Client: What is the target, and where does the binder sit?

Consultant: It is a cupin-superfamily mannose-6-phosphate isomerase from Actinomycetes, possibly a single domain of it. The site is mostly loops, with some helix and strand, and draws largely on stretches near the two ends of the chain.

Client: Here is the target sequence: MSRATVVDQSDLPIELDGSAVEFEGRDHGGSVSVILVSTDEDGAGPRLHRHPYDETFVIRGGQALFTVGDQELVGRAGQIIVVPAQVPHKFAKTGPERLEMTDVHASPVFITEWLE

The starting design is a 92-residue minibinder: QSLEEVARLQRENARKKSMLEGQLAAALADIKRAKAVLEAAGGDDPELKAQHAAARRVRYQYLQQLQSVYYLEVQLNEEAERLRARESGLVQ

This is the structural model for those sequences.
């Protein structure tokens, strides 16, 4: 039986200050997991970490400074950034506009090694 | 580092995983109850909104811990495979 599953974001875990909503595909019949980031707090973002899968950042608004391995780059609205498996990374919200970004994890659950 | 030590760590991590997965499921149920209460009261009550948000943050906290447990599980499984392969090569 192939039917859509509809998930209300208000049923999902929310980061402490409300800047991110987390969706794990396993809980809902999906094969990927998603973090919905929305924040205007300068410097907001995770500590340095890595995953055993690739992560794709889809930036719809604002910008953030990304650290990916030994590379630094500013990601902006209209861009998509792919971080390969096992590459250490972090990001921090920058600029005057609200950061609106969807982080797609190529896994039905979040699997994270914190490096800081 | 031995297969016995890795197996001990695997069992310890599996117990933590099971506990956290149970806590995560219970936290989801709490979110749904808090949401139902909020919606039954019209959806605008500030105190009920705060209770719903707090329940969502509790689930987030367990999810954060579980992420590291999954990572350790992957690492320990890979280490066990490496040790088995090394021991097979040594026992030929």
């Amino acid at each position: 039986m192939s039917r859509a599953t509809v998930v209300d974001q208000s049923d999902l875990p929310i980061e402490l200050d409300g800047s991110a909503v987390e969706f794990e595909g396993r809980d809902h019949g999906g094969s990927v997991s998603v973090i919905l980031v929305s924040t205007d707090e300068d410097g907001a973002g995770p500590r340095l970490h890595r995953h055993p899968y690739d992560e794709t950042f889809v930036i719809r608004g604002g910008q953030a400074l990304f650290t990916v391995g030994d590379q630094e780059l500013v990601g902006r609205a209209g861009q998509i950034i792919v971080v390969p498996a096992q590459v250490p990374h972090k990001f921090a919200k920058t600029g005057p506009e609200r950061l609106e970004m969807t982080d797609v994890h190529a896994s039905p659950v979040f699997i994270t090694e914190w490096l800081e | 580092q031995s297969l016995e030590e890795v197996a001990r760590l695997q069992r310890e991590n599996a117990r933590k995983k099971s506990m956290l997965e149970g806590q995560l499921a219970a936290a989801l149920a709490d979110i749904k109850r808090a949401k139902a209460v909020l919606e039954a009261a019209g959806g605008d009550d500030p105190e009920l909104k705060a209770q719903h948000a707090a329940a969502r943050r509790v689930r987030y906290q367990y999810l954060q811990q579980l992420q590291s447990v999954y990572y350790l599980e992957v690492q320990l499984n890979e280490e066990a495979e490496r040790l088995r392969a090394r021991e097979s090569g040594l026992v030929q």

How should I read the comparisons?

Consultant: Every structure and binding effect described here is computed, not measured. Each variant is built on the best design so far, the current lead, and compared with it.

Client: What happens with glutamine in place of Glu21, in the binder's first helix?

Consultant: Glu21 forms a salt bridge with target Arg26. The variant is predicted to bind far worse, and the model cannot place it reliably. Glutamine is similar in size but uncharged, so the charge probably matters. The starting design remains the current lead.

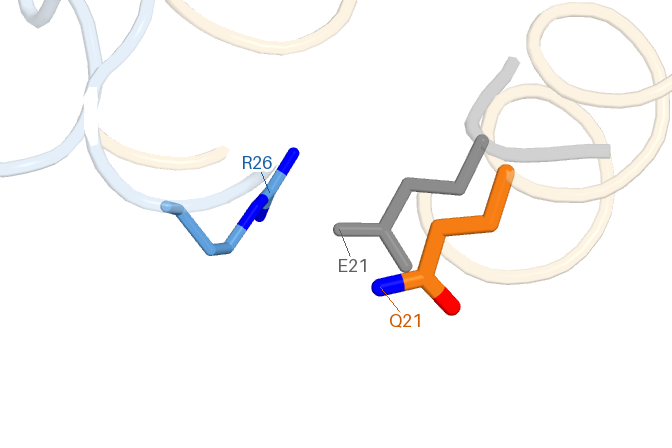
Glutamine (orange) in place of Glu21 (gray), overlaid on the earlier pose beside target Arg26 (blue). The close-ups each come from a single predicted structure, whose polar contacts are dashed; some don't hold up in repeat predictions, and the text doesn't count them.

Client: And arginine in place of Tyr60, with alanine in place of Ser68, both in the second helix?

Consultant: Tyr60 lies against target Pro13, Ile14, Glu15 and Glu22, while Ser68 only grazes target Thr112 and Trp114. The predicted effect is strongly negative. No trustworthy complex emerges; losing the broad aromatic surface is a plausible cause, though the substitutions cannot be separated.

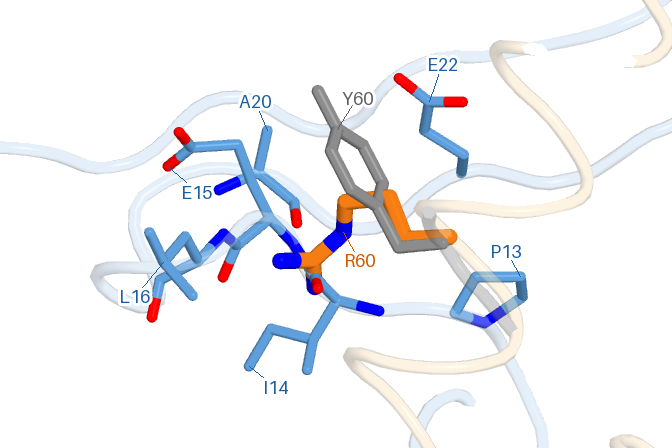
Arginine in place of Tyr60, overlaid on the earlier pose near target Pro13, Ile14, Glu15 and Glu22.

Client: What about serine in place of Arg56 and isoleucine in place of Tyr60?

Consultant: Arg56 hydrogen-bonds to the target backbone at Gln9, Ser10 and Leu12, and both it and Tyr60 touch target Ile14. This pair is expected to hurt badly. Its binding position is uncertain, but two shorter side chains probably leave much of that stretch uncovered.

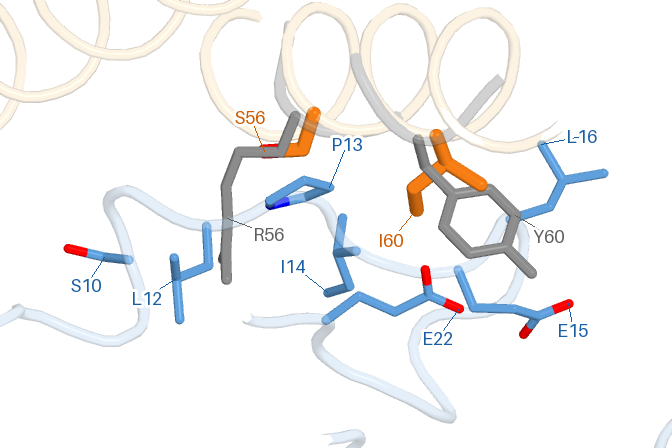
Serine and isoleucine in place of Arg56 and Tyr60, overlaid on the earlier pose near target Ser10, Pro13 and Ile14.

Client: Suppose we have valine in place of Arg57 and alanine in place of Tyr70.

Consultant: In the second helix, Arg57 rests on target Leu16, while Tyr70 hydrogen-bonds to target Arg26 and touches target Val109 and Ile111. The variant is predicted to bind far better and becomes the current lead. Val57 meets target Ile14 and Leu16, Ala70 still touches target Ile111, and binder Ser68 gains a hydrogen bond to target Trp114. Valine may suit that hydrophobic patch better than arginine, but neither substitution can take sole credit.

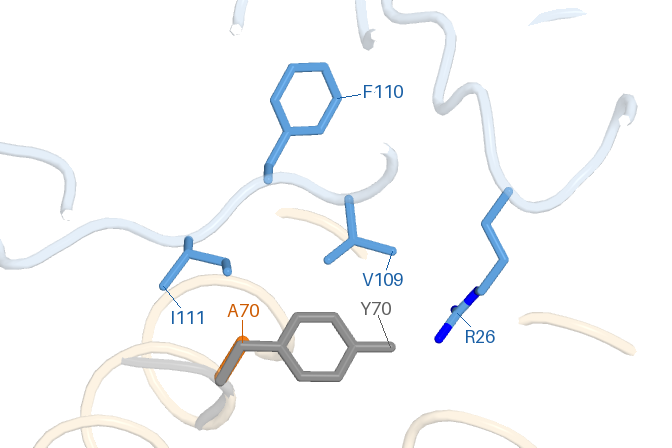
Alanine in place of Tyr70, near target Arg26, Val109 and Ile111.

Client: How does arginine in place of Ala53 fare?

Consultant: Ala53, in the second helix, only brushes target Ile14. The substitution is predicted to be beneficial and joins the current lead. Arg53 hydrogen-bonds to the backbone of target Leu16, so its longer reach is the likely reason. Nearby contacts shift too, with binder His52 bonding to target Asp11 instead of Ser10.

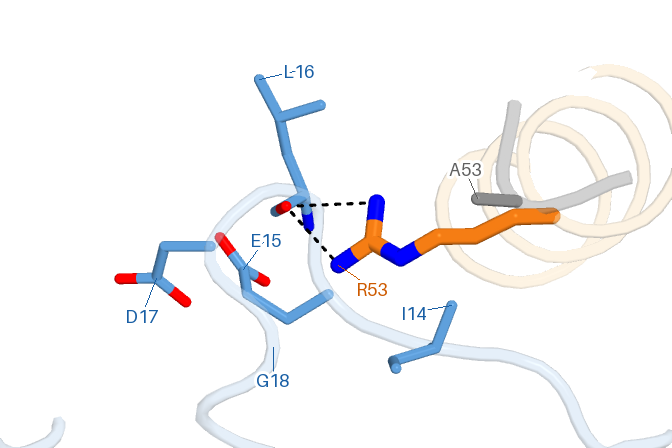
Arginine in place of Ala53, beside the target loop from Ile14 to Gly18.

Client: What of lysine in place of Leu24, with tyrosine in place of Ala70?

Consultant: Leu24, in the first helix, has no consistent target partner, and Ala70 touches target Ile111. The pair is predicted to be neutral, so the current lead stands. Lys24 forms salt bridges with target Glu24 and Asp27, and Tyr70 regains its hydrogen bond to target Arg26. These added contacts do not explain the flat result.

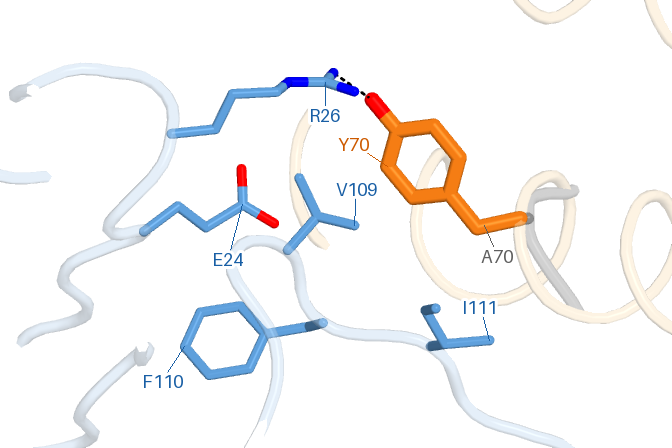
Tyrosine in place of Ala70, near target Arg26, Val109 and Ile111.

Client: And tyrosine in place of both Lys35 and Arg53?

Consultant: Lys35, in the first helix, pairs with target Asp11, and Arg53 bonds to the backbone of target Leu16. By the model, this variant is much less likely to bind. It has no dependable placement. Removing two positive charges beside an acidic stretch may be responsible, as may the bulky rings.

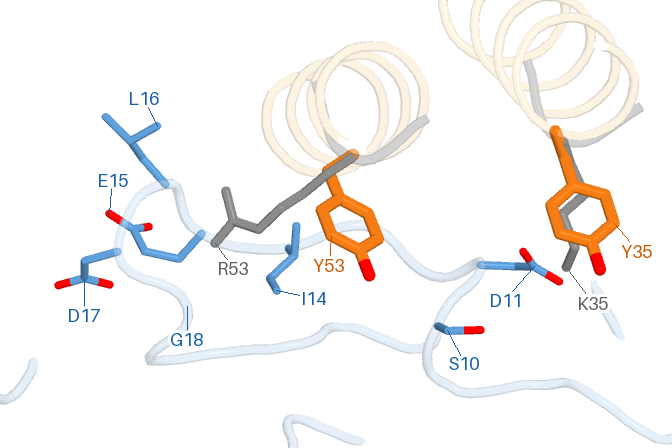
Tyrosines in place of Lys35 and Arg53, overlaid on the earlier pose near target Asp11 and Leu16.

Client: What does isoleucine in place of Tyr71 do?

Consultant: Tyr71, in the second helix, hydrogen-bonds to target Arg50, Gln86 and Glu113, and lies against target Pro52 and Ile111 through Glu113. The substitution is predicted to be strongly deleterious. Ile71 touches only target Thr112, and binder Glu21 loses its salt bridge. The pocket seems to need tyrosine's ring and hydroxyl, and isoleucine offers neither.

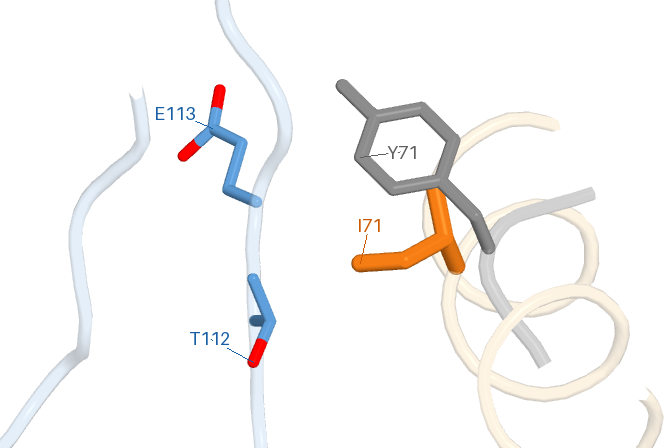
Isoleucine in place of Tyr71 near target Thr112 and Glu113, with the old binder overlaid on the new pose.

Client: How about alanine in place of both Lys35 and Leu63?

Consultant: Lys35 has its salt bridge to target Asp11, and Leu63, in the second helix, sits against target Glu22, Glu24 and Phe110. The variant is predicted to bind worse. Both alanines scarcely reach the target, and binder Glu21 again loses its salt bridge. Lost charge pairing and lost packing could each contribute.

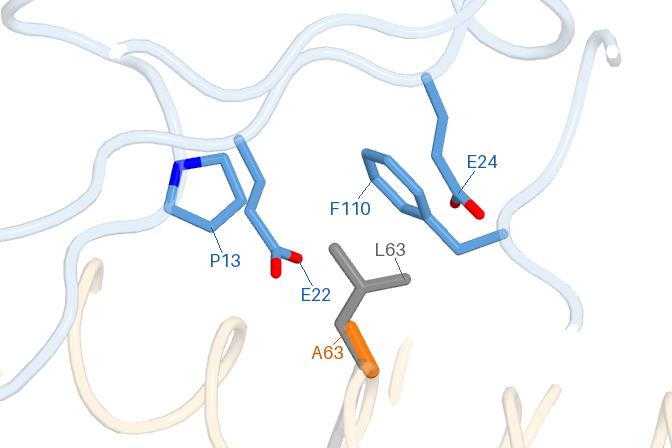
Alanine in place of Leu63, near target Glu22, Glu24 and Phe110.

Client: What about lysine in place of Leu24, with alanine in place of Arg59?

Consultant: Leu24 lacks a regular partner, while Arg59, in the second helix, touches target Pro13 and pairs with target Asp27. The predicted effect is positive, and both substitutions enter the current lead. Lys24 bridges to target Glu24 and Asp27, Ala59 stays against target Pro13, and binder Leu28 now meets that proline too. Lysine may serve this acidic patch better once Arg59 no longer competes for it, though neither substitution is seen alone.

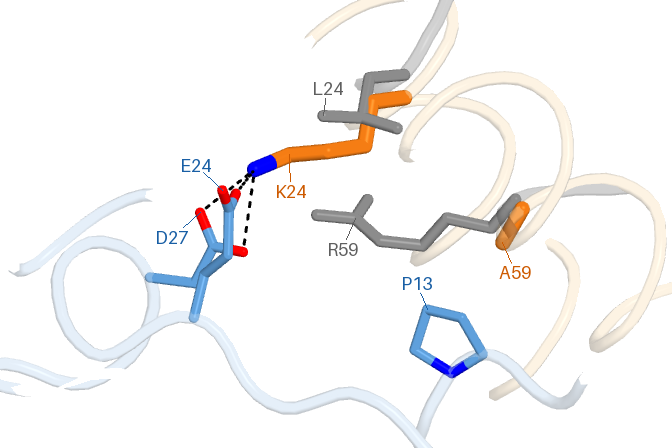
Lysine and alanine in place of Leu24 and Arg59, near target Pro13, Glu24 and Asp27.

Client: And glutamate in place of Gln67, with tyrosine in place of Ala70?

Consultant: Gln67, in the second helix, touches target Phe110 and hydrogen-bonds to target Thr112 through both side chain and backbone; Ala70 touches target Ile111. The pair is expected to make little difference and is not kept. Glu67 preserves glutamine's contacts, probably through its similar shape. Tyr70 bonds to target Arg26, but hydrogen bonds to target Glu22, Arg50 and Trp114 disappear elsewhere, perhaps offsetting that gain.

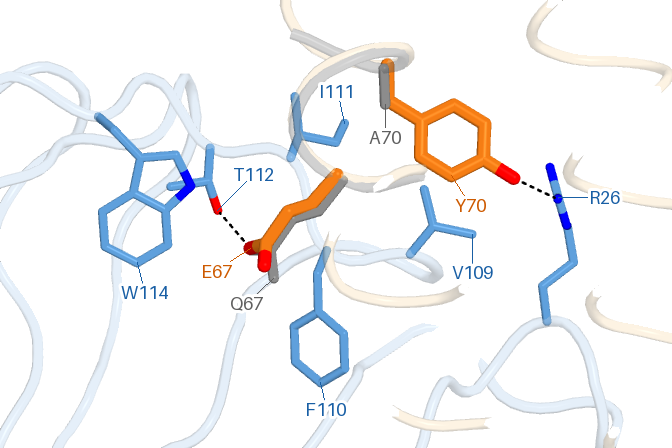
Glutamate and tyrosine in place of Gln67 and Ala70, near target Arg26, Phe110 and Thr112.

Client: Suppose we have valine in place of Arg56 and phenylalanine in place of Leu63.

Consultant: Arg56 bonds to the target backbone at Gln9 and Leu12, and Leu63 fits among target Pro13, Glu22, Glu24 and Phe110. This variant is far less likely to bind, by the model. Val56 retains only its contacts with target Ile14, Phe63 loses target Glu22, and binder Tyr71 loses its bonds to target Arg50 and Gln86. Valine's side chain cannot hydrogen-bond, a likely cost, and the larger ring may also shift the helix.

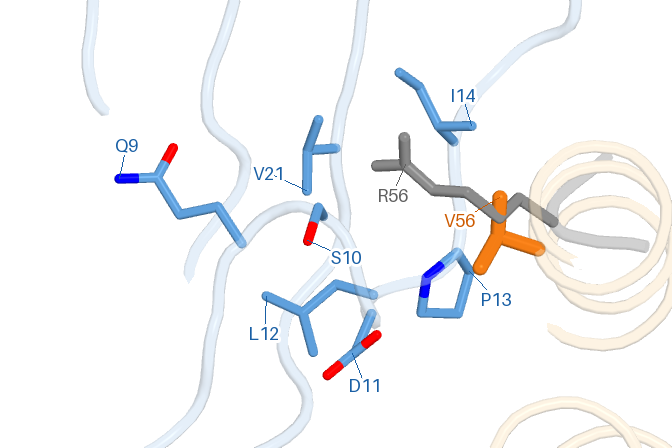
Valine in place of Arg56, near target Gln9, Ser10, Leu12 and Ile14.

Client: What if phenylalanine in place of Leu63 comes with methionine in place of Gln67?

Consultant: Both original residues touch target Phe110, and Gln67 also bonds to target Thr112. The predicted effect is sharply negative, with no reliable bound arrangement. Crowding by phenylalanine or loss of glutamine's polar tip could explain it.

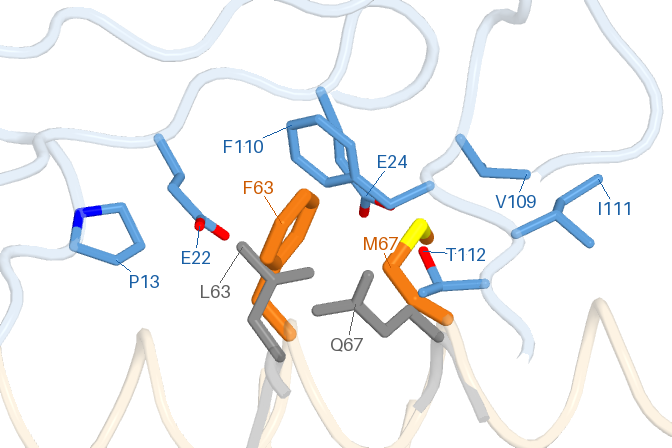
Phenylalanine and methionine in place of Leu63 and Gln67, overlaid on the earlier pose near target Phe110 and Thr112.

Client: How do tyrosine in place of Lys24 and arginine in place of Tyr71 fare?

Consultant: Lys24 pairs with target Glu24 and Asp27, and Tyr71 occupies the pocket by target Arg50, Gln86 and Glu113. Together they are expected to hurt greatly. The model settles on no convincing complex. Tyrosine cannot form lysine's salt bridges, and arginine might be repelled by target Arg50.

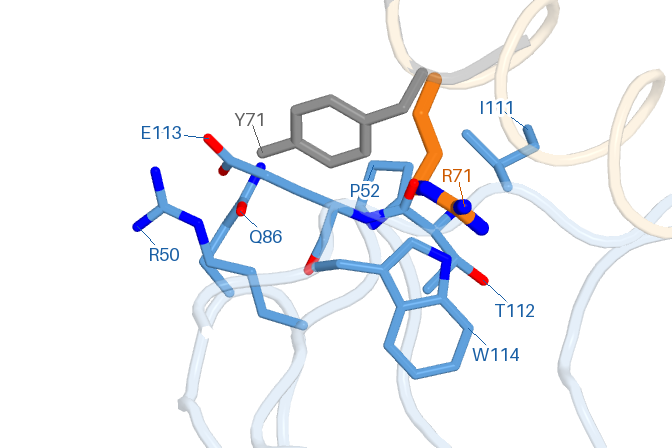
Arginine in place of Tyr71, overlaid on the earlier pose near target Arg50, Gln86 and Glu113.

Client: What does leucine in place of Ala70 do?

Consultant: Ala70 touches only target Ile111. The variant is predicted to bind about as well, so the current lead keeps alanine. Leu70 also reaches target Val109, which suggests that extra packing here adds little.

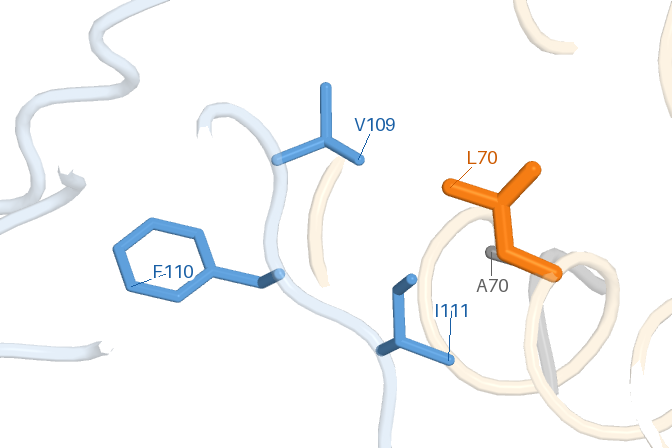
Leucine in place of Ala70, near target Val109, Phe110 and Ile111.

Client: And asparagine in place of His52, with leucine in place of Tyr71?

Consultant: His52, in the second helix, touches target Ser10 and bonds to its backbone; Tyr71 bonds to target Arg50, Gln86 and Glu113. The pair is predicted to be highly deleterious, and its placement is unresolved. Leucine, like isoleucine, cannot supply tyrosine's hydrogen bonds, a likely cause, although asparagine may contribute.

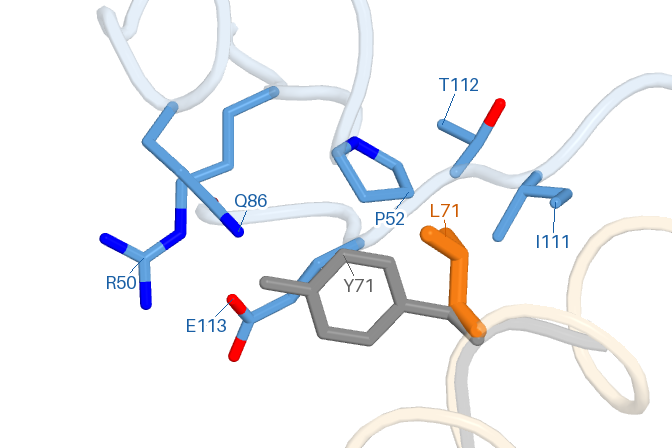
Leucine in place of Tyr71, overlaid on the earlier pose near target Arg50, Gln86 and Glu113.

Client: Which design comes out best overall?

Consultant: The one carrying Lys24, Arg53, Val57, Ala59 and Ala70. It is predicted to bind far better than the start, with a confidently modelled interface. Its sequence is: QSLEEVARLQRENARKKSMLEGQKAAALADIKRAKAVLEAAGGDDPELKAQHRAARVVAYQYLQQLQSVAYLEVQLNEEAERLRARESGLVQ

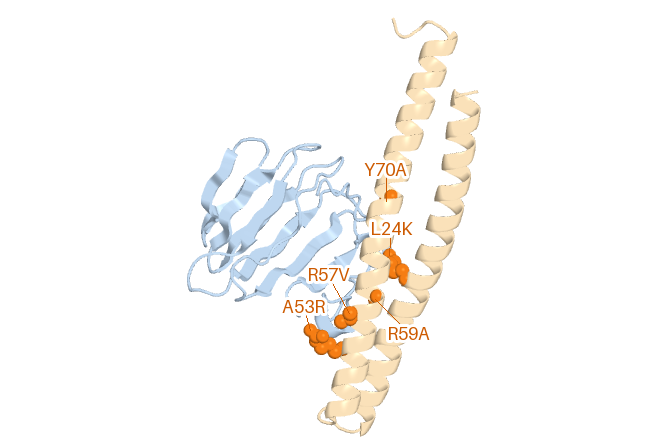
The whole final complex, with the target pale blue, the binder pale orange and the side chains that differ from the start as orange spheres.

Client: So what does this target want from a binder?

Consultant: On the binder's first helix, the predictions favor complementary charges: Glu21 facing target Arg26, Lys24 facing target Glu24 and Asp27, and Lys35 facing target Asp8 and Asp11.

On the second helix, they favor long hydrogen-bond donors, Arg53 and Arg56, reaching the target backbone, with Val57, a small Ala59 and aromatic Tyr60 covering the target loop from Pro13 to Leu16. Farther along, they favor leucine at binder position 63, a polar glutamine or possibly glutamate at 67, and tyrosine at 71. Position 70 is tolerant, and alanine suffices.

The evidence is cleanest for binder Glu21, Arg53 and Tyr71, each varied alone; the other preferences rest on paired substitutions. The predictions argue against neutralizing Glu21, replacing Tyr71 with an aliphatic residue and, less directly, shortening Arg56, removing the Tyr60 ring or resizing Leu63.